Target, a YlxQ family RNA-binding protein from Bacillales (possibly one domain of it): MKVGREKWISLLGLAARARELVSGEELVINDIRRKNVYLVLISADASAATAKKIQDKCQHYDIPYKVGADRFVLGSAIGKAERVVIGVKSKGFAGKISDLMDQ
Starting binder, a nanobody: QVQLQESGGGLVQAGGSLRLSCAASGSTSNILAMGWYRQAPGKEREFVATILDDGFTIYADSVKGRFTISRDNAKNTVYLQMNSLKPEDTAVYYCAVYRGPSEESYRLETYWGQGTQVTVSS

Co-folded model of the target and the binder:
Amino acid sequence: MKVGREKWISLLGLAARARELVSGEELVINDIRRKNVYLVLISADASAATAKKIQDKCQHYDIPYKVGADRFVLGSAIGKAERVVIGVKSKGFAGKISDLMDQ
Amino acid sequence: QVQLQESGGGLVQAGGSLRLSCAASGSTSNILAMGWYRQAPGKEREFVATILDDGFTIYADSVKGRFTISRDNAKNTVYLQMNSLKPEDTAVYYCAVYRGPSEESYRLETYWGQGTQVTVSS
């Protein structure tokens, strides 16, 4: 549903203000390895190489991931110009964002 | 414009309880979330809890199990029940209100209270 889709983007903005996010490929991979994230978001316009790299890391460390929005929408939601990869460090935010994305 | 009125702060001994309140007035349609942040001296403002318009709650790990956030939608008021208080909970507590955008917008409008002091003595 469109309302649920837009709500998850707004909730991502709340998570950013709560400082419960990490963003950028290298920093997100580091936190995946440390199991310090509960959900990884990948922009739908990520390159195939980047998407595969992040998805492989998530699978290896048993971290769920979702694909959605584009890099400009993700970036704007968290106060950046653009972002391809975002990690959610809070179980509560991660769970709710994931549920809203599935609607 | 949203105006926020906070209350309920004070001095309490460790193990005690306080209840914070924050009433929102003005342009209060489309409030997506209401919540609490805190800032101890010399530290950055940190997230405490938020409650969404559908009642879903999210807590910082440091307060989970001890603090309860709730809201009264008719009064546009958010509450923070703080139990089992510890000296490390000492901070200025700020109410935050987030107005959700229309269906086609993903920008939040964030409004902050002026803060209320909570001091927990050992």

Residues are numbered sequentially along each chain as shown, not by an antibody scheme. The target site is mostly helical. It offers a greasy surface (Ile9, Leu11, Leu14, Val73, Phe93) with basic residues around it (Lys7, Arg17, Arg19, Lys96) and one acid, Glu6. In the starting binder, framework residues Glu44 and Phe47 meet Arg19 and the Ala18/Phe93 patch. CDR2 places Asp53 and Asp54 against the lysines, and CDR3 lays Tyr98 and Leu108 on the greasy part. Structures and binding outcomes alike are computed, not measured in the laboratory. Each variant starts from the incumbent, the best design so far, and replaces it only if predicted to bind better.

The first variant carries D54S. In the binder's CDR2, Asp54 forms salt bridges with the target's Lys7 and Lys96. The mutation seems to hurt binding, with a large predicted loss. Ser54 makes no steady contact with the target, although Leu108 gains a backbone hydrogen bond to Arg17. The likely reason is charge: serine is neutral and cannot pair with two lysines.

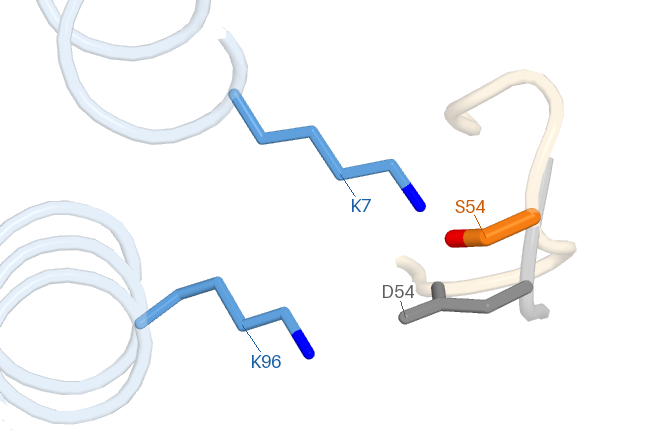
Close-up of D54S, with the old side chain gray, the new one orange and the target's Lys7 and Lys96 blue. Here and below, any dashes link polar atoms that lie close in one sampled model; some don't hold up in repeat predictions, and the text doesn't count them.

Next comes L32H + D53E + F56K. In the incumbent, Leu32 (CDR1) packs on Lys7, Asp53 (CDR2) forms a salt bridge with Lys7, and Phe56 (CDR2) lies against Lys96. Applied to this binder, the trio is predicted to yield a far looser binder. The model settles on no reliable placement, so the new contacts cannot be read. Putting Lys56 near Lys96 may add repulsion, but the three mutations cannot be told apart.

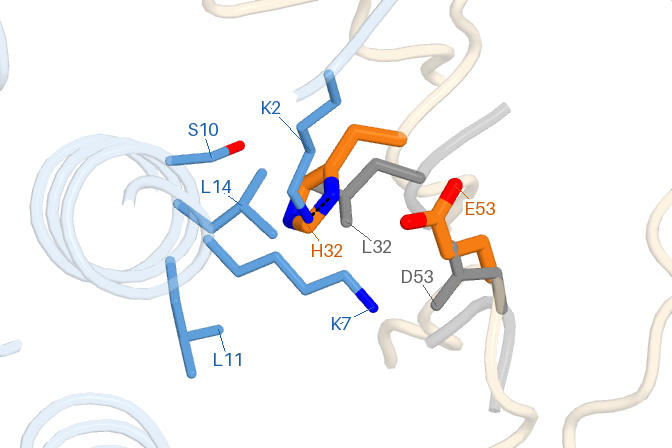
Close-up of L32H and D53E with the target's Lys2, Lys7, Ser10, Leu11 and Leu14.

A single change is made to the binder: F56I, at the CDR2 position whose ring packs on Lys96. The predicted outcome for binding is a plain decline. Ile56 still packs on Lys96 and adds Leu100, while Tyr37 loses its packing on Arg17. Since the greasy contact survives, what is missed may be the aromatic ring, which suits a lysine's positive charge.

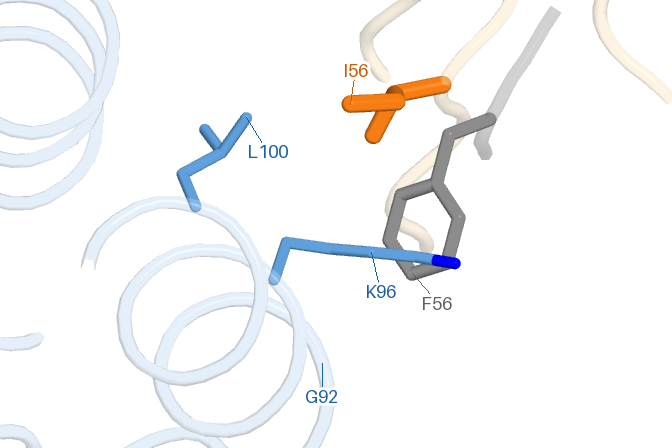
Close-up of F56I with the target's Gly92, Lys96 and Leu100.

The following variant is D54G + Y98L + L108V. Asp54 bridges Lys7 and Lys96; in CDR3, Tyr98 packs on Leu14 and Arg17, and Leu108 on Ser10 and Leu14. By the model's reckoning, this is a much weaker binder than the incumbent. Again no trustworthy pose emerges. Glycine removes the acid at position 54, which probably contributes, but the two CDR3 mutations could share the blame.

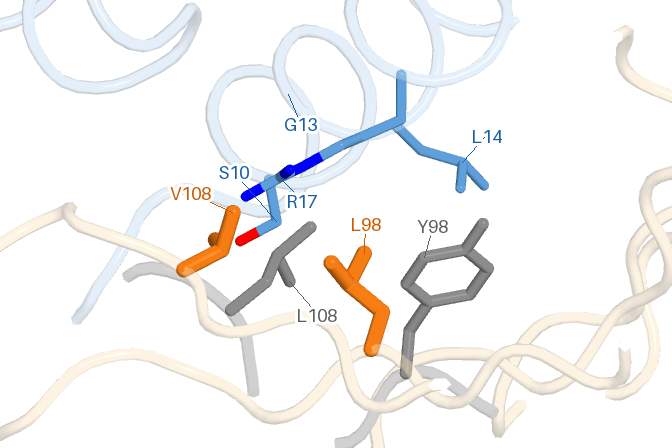
Close-up of L108V and Y98L with the target's Ser10, Gly13, Leu14 and Arg17.

E104Y changes a CDR3 residue that has no steady contact with the target. The mutation seems to help binding, a plain predicted gain, and the variant becomes the incumbent. Tyr104 itself only grazes Lys2, Val3 and Gly4. Elsewhere, Tyr106 and Leu108 gain backbone hydrogen bonds to Ser10 and Arg17, while Leu108 loses its packing on Leu14 and Asp54 its bridge to Lys7. The contacts do not settle why the balance is favorable; a better-placed CDR3 is one possibility.

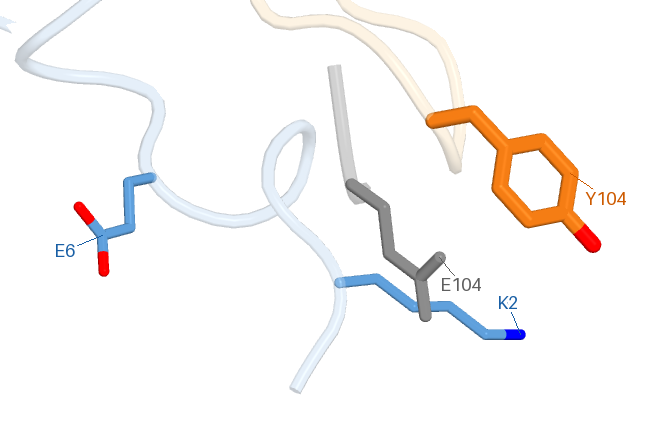
Close-up of E104Y with the target's Lys2 and Glu6.

G100P + P101S + R107L also falls in CDR3. Gly100 makes no steady contact, Pro101 lightly touches Gly4 and Ser10, and Arg107 hydrogen-bonds to Ser76. Applied to this binder, the set is predicted to yield a tighter binder, again by a plain margin, and it is carried forward. Pro100 and Ser101 make no steady contacts, while Leu107 packs on Ser76. Ser105 now hydrogen-bonds to Glu6, Tyr106 exchanges contacts with Ser76 and Ala77 for packing on Glu6, and Asp54 regains Lys7. Which mutation deserves the credit is unresolved.

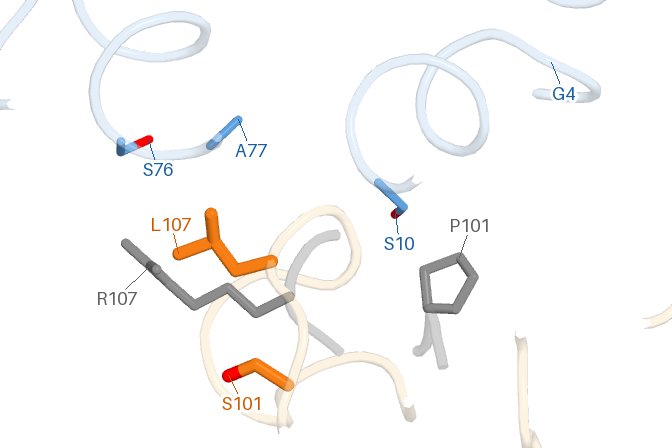
Close-up of R107L and P101S with the target's Gly4, Ser10, Ser76 and Ala77.

A change is made in CDR2: L52F. Leu52 packs on Leu11 and Lys96. The predicted outcome for binding is a large decline. Phe52 packs on Leu11 and Leu14 but leaves Lys96, and Asp54 loses its bridge to Lys7. Both side chains are greasy, so the larger size of phenylalanine is the likelier problem.

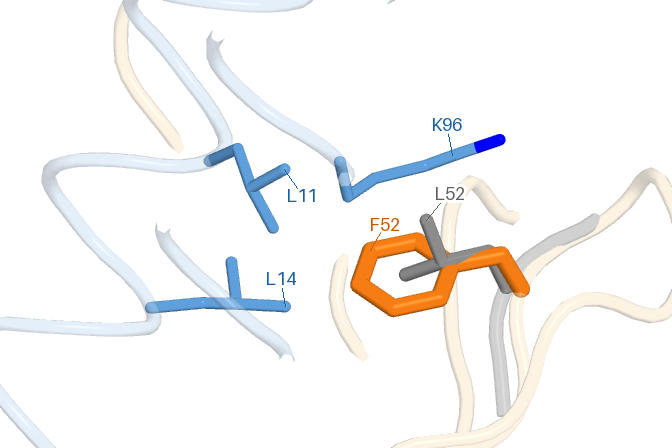
Close-up of L52F with the target's Leu11, Leu14 and Lys96.

Y106N replaces a CDR3 tyrosine that packs on Glu6, Ile9 and Val73 and makes a backbone hydrogen bond to Ser10. By the model's reckoning, the variant is a weaker binder than the incumbent. Asn106 hydrogen-bonds to Ser76, but the packing and the bond to Ser10 are gone, and Leu107 leaves Ser76. A small polar side chain probably cannot replace the tyrosine's broad greasy surface.

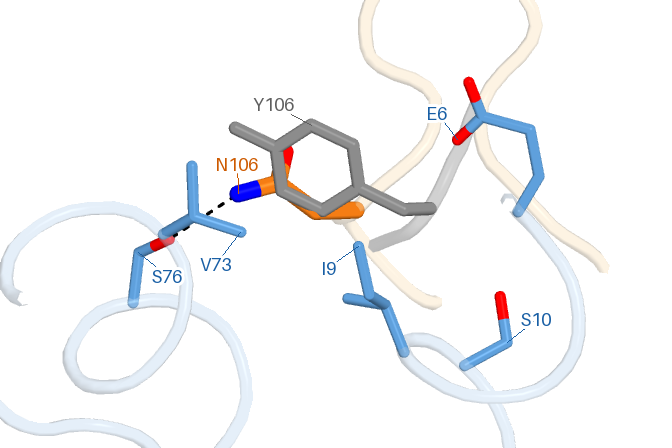
Close-up of Y106N with the target's Glu6, Ile9, Ser10, Val73 and Ser76.

L52W + D53S + L108Y touches both CDR2 and CDR3. Leu52 packs on Leu11 and Lys96, Asp53 bridges Lys7, and Leu108 packs on Ser10 and Leu14 with a backbone hydrogen bond to Arg17. Together the mutations seem to hurt binding, with a large predicted loss. No dependable pose is available to explain it. Bulk at position 52 and the missing acid at 53 are both plausible causes, but neither is isolated.

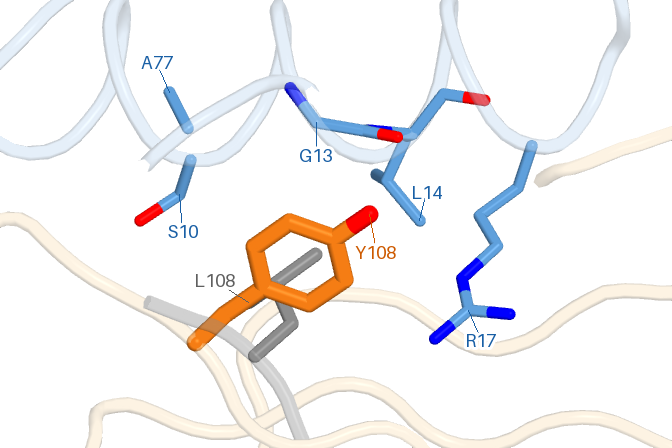
Close-up of L108Y with the target's Ser10, Gly13, Leu14, Arg17 and Ala77.

D54P + Y98M + S105T alters the acid facing Lys7 and Lys96, the tyrosine on Leu14 and Arg17, and the serine hydrogen-bonded to Glu6. Applied to this binder, the trio is predicted to yield a far looser binder. Pro54 has no steady contact, Met98 keeps only Leu14, and Thr105 keeps its bond to Glu6. Leu52 also loses Lys96, and Asp53 loses Lys7. The lost charge at position 54 is a likely contributor, though not a proven one.

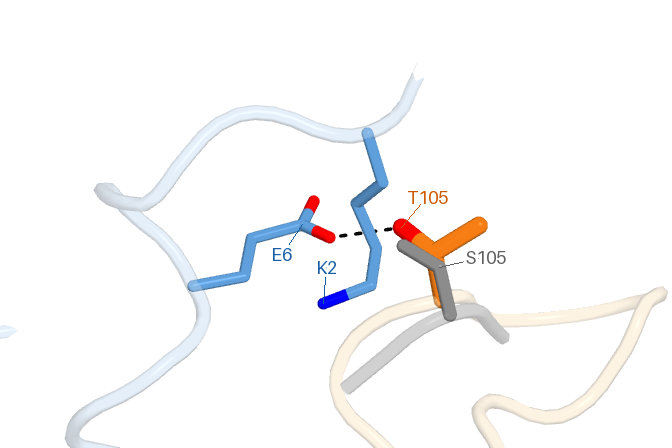
Close-up of S105T with the target's Lys2 and Glu6.

One CDR3 change is made: Y98N, where the tyrosine packs on Leu14 and Arg17. The predicted outcome for binding is essentially no change, and the incumbent stays. Asn98 still packs on Leu14 but not on Arg17. Thr110 picks up packing on Arg17, while Leu108 loses its backbone hydrogen bond there. The gains and losses may simply offset, which suggests that the ring is not essential here.

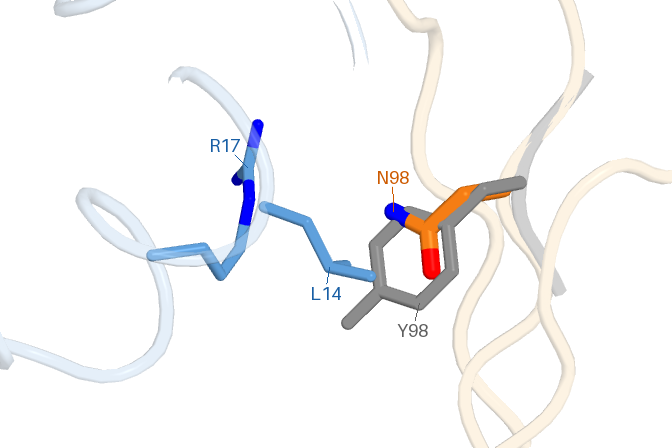
Close-up of Y98N with the target's Leu14 and Arg17.

D54T + Y98V + Y106W changes three contact residues: Asp54 on the two lysines, Tyr98 on Leu14 and Arg17, and Tyr106 on Glu6, Ile9 and Val73, with its backbone bonded to Ser10. By the model's reckoning, the variant is a much weaker binder than the incumbent. With no reliable pose, the contacts explain nothing directly. Threonine, like serine, lacks the charge to pair with lysine, but the other two mutations may matter as well.

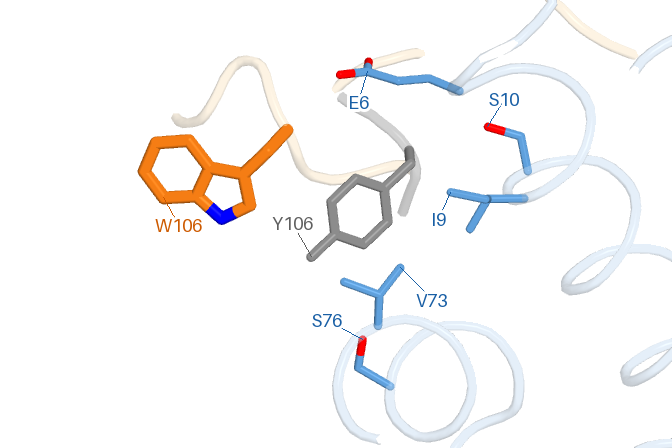
Close-up of Y106W, the variant laid onto the earlier design's pose, with the target's Glu6, Ile9, Ser10, Val73 and Ser76.

D54Y tests a large aromatic side chain where Asp54 bridges Lys7 and Lys96. The mutation seems to hurt binding, and the predicted loss is large. Tyr54 does engage Lys96, through both a hydrogen bond and packing, but Lys7 is lost and Leu52 no longer packs on Lys96. Contact alone is apparently not enough; the negative charge seems to be what counts.

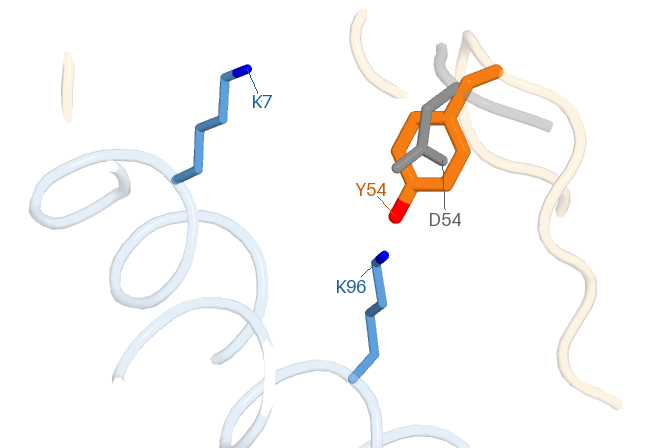
Close-up of D54Y with the target's Lys7 and Lys96.

Y98I + Y106N + L108V trims three CDR3 side chains: Tyr98 on Leu14 and Arg17, Tyr106 on Glu6, Ile9 and Val73, and Leu108 on Ser10 and Leu14. Applied to this binder, the set is predicted to yield a far looser binder. Ile98 keeps Leu14, Val108 keeps Ser10, and Asn106 just brushes Ile9 and Val73. The backbone bonds from 106 and 108 disappear, as does Ser105's bond to Glu6; Leu32 gains packing on Ser10. The combined loss of packing surface is a reasonable explanation, with no single culprit.

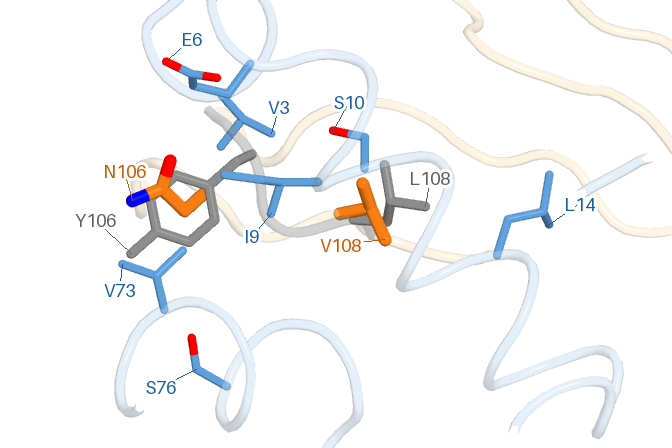
Close-up of Y106N and L108V with the target's Val3, Glu6, Ile9, Ser10, Leu14, Val73 and Ser76.

A charged residue is introduced in CDR3: L108E, replacing the leucine that packs on Ser10 and Leu14. The predicted outcome for binding is about even, so the incumbent is kept. Glu108 forms a salt bridge with Arg5 and a hydrogen bond to Ser10, and keeps the backbone bond to Arg17. Tyr98 also gains contacts with Ser10, but Asp54 loses Lys7, Leu32 loses Lys7 and Tyr37 loses Arg17. The new pairing of opposite charges plausibly pays for the lost contacts.

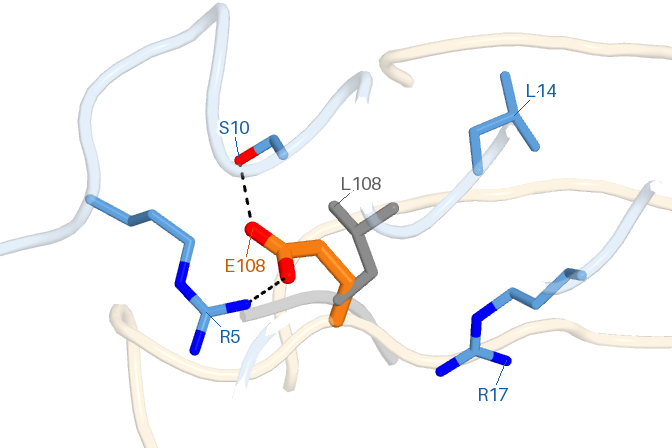
Close-up of L108E with the target's Arg5, Ser10, Leu14 and Arg17.

Y106L keeps position 106 greasy but removes the ring that packs on Glu6, Ile9 and Val73. By the model's reckoning, the variant is a weaker binder than the incumbent. Leu106 only skims Met1, Glu6 and Ser10; the backbone bond to Ser10, Ser105's bond to Glu6 and Leu107's packing on Ser76 all go. Leucine is probably too small to cover what tyrosine covers.

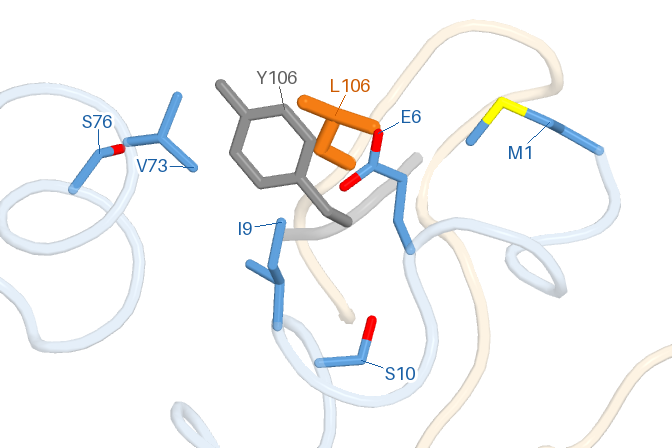
Close-up of Y106L with the target's Met1, Glu6, Ile9, Ser10, Val73 and Ser76.

F56Y returns to the CDR2 ring on Lys96. The mutation seems not to matter for binding, with a predicted result level with the incumbent, which stays. Tyr56 still packs on Lys96 and adds a side-chain hydrogen bond to the backbone of Gly92. Keeping the aromatic ring probably preserves the useful contact, while the extra bond brings no clear gain.

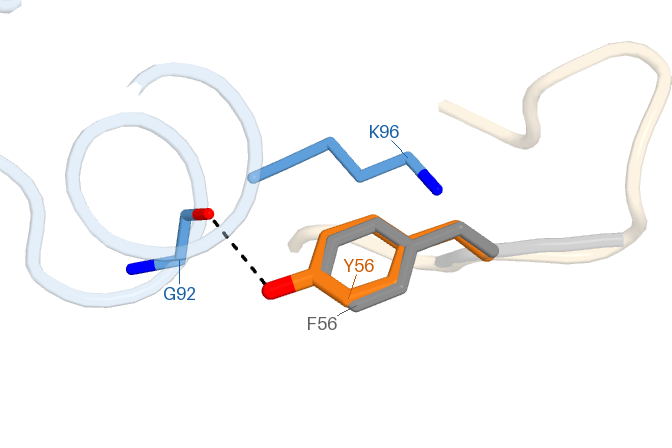
Close-up of F56Y with the target's Gly92 and Lys96.

F56N puts a small polar side chain at the same position, in place of the ring on Lys96. Applied to this binder, it is predicted to yield a looser binder, by a plain margin. Asn56 still packs on Lys96, so the contact list alone does not explain the loss. The missing aromatic ring is again the likely reason.

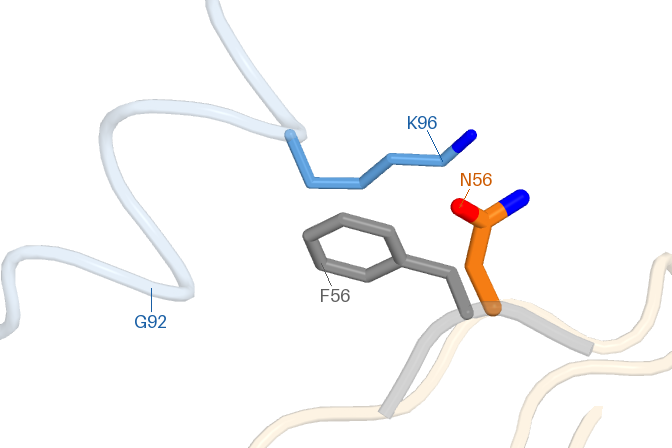
Close-up of F56N with the target's Gly92 and Lys96.

Three changes are made together: F56E + Y106L + L107F. Phe56 packs on Lys96, Tyr106 on Glu6, Ile9 and Val73, and Leu107 on Ser76. The predicted outcome for binding is a large decline. Glu56 gains a salt bridge with Lys96, Leu106 moves to Arg5, Val73 and Ser76, and Phe107 only grazes Ser76 and Gly79. The whole pose shifts, Leu32 reaches Leu14, and Ser105 loses Glu6. Losing both rings may contribute, but the shares cannot be separated.

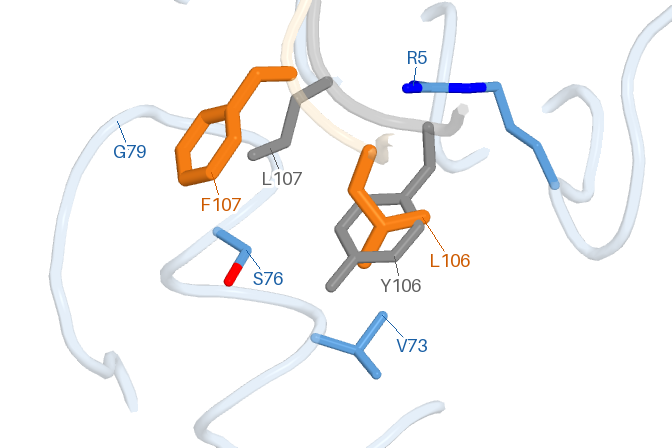
Close-up of Y106L and L107F, the old binder laid onto the new pose, with the target's Arg5, Val73, Ser76 and Gly79.

The best design overall is therefore the incumbent carrying E104Y + G100P + P101S + R107L, predicted to bind far better than the starting nanobody.
Final binder: QVQLQESGGGLVQAGGSLRLSCAASGSTSNILAMGWYRQAPGKEREFVATILDDGFTIYADSVKGRFTISRDNAKNTVYLQMNSLKPEDTAVYYCAVYRPSSEYSYLLETYWGQGTQVTVSS

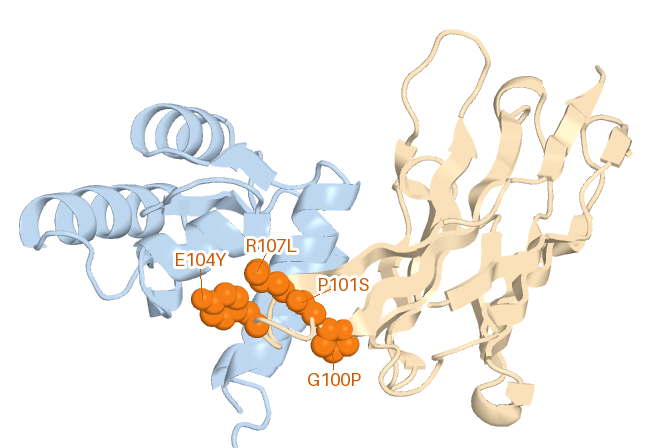
The whole final complex, target pale blue and binder pale orange, with the side chains that differ from the start shown as orange spheres.

What does this target want from a binder? The predictions most clearly favor an acid at position 54, facing Lys7 and Lys96. Serine and tyrosine each cost a great deal alone, and every combination that removes this aspartate also fares far worse. The bridge to Lys7 comes and goes among good designs, so Lys96 looks like the steadier partner. Asp53 probably helps with Lys7, but it is never changed alone.

Position 52 favors leucine over the bulkier phenylalanine. Position 56 favors an aromatic ring on Lys96: tyrosine matches phenylalanine, while isoleucine and asparagine fall short. At position 106, tyrosine is preferred to asparagine or leucine, which lose its packing on Glu6, Ile9 and Val73; tryptophan is tried only in company, so it remains an open question.

Other positions are more forgiving. Asparagine serves as well as tyrosine at 98, and glutamate as well as leucine at 108, where it can reach Arg5. The gains in CDR3 come from tyrosine at 104 and from the proline, serine and leucine introduced together at 100, 101 and 107, so a loop can improve through residues that hardly touch the target. The framework contacts at Glu44 and Phe47 are never tested, and are best left in place. Above all, the predictions advise against giving up the acid at 54, crowding position 52, or trading the rings at 56 and 106 for small side chains.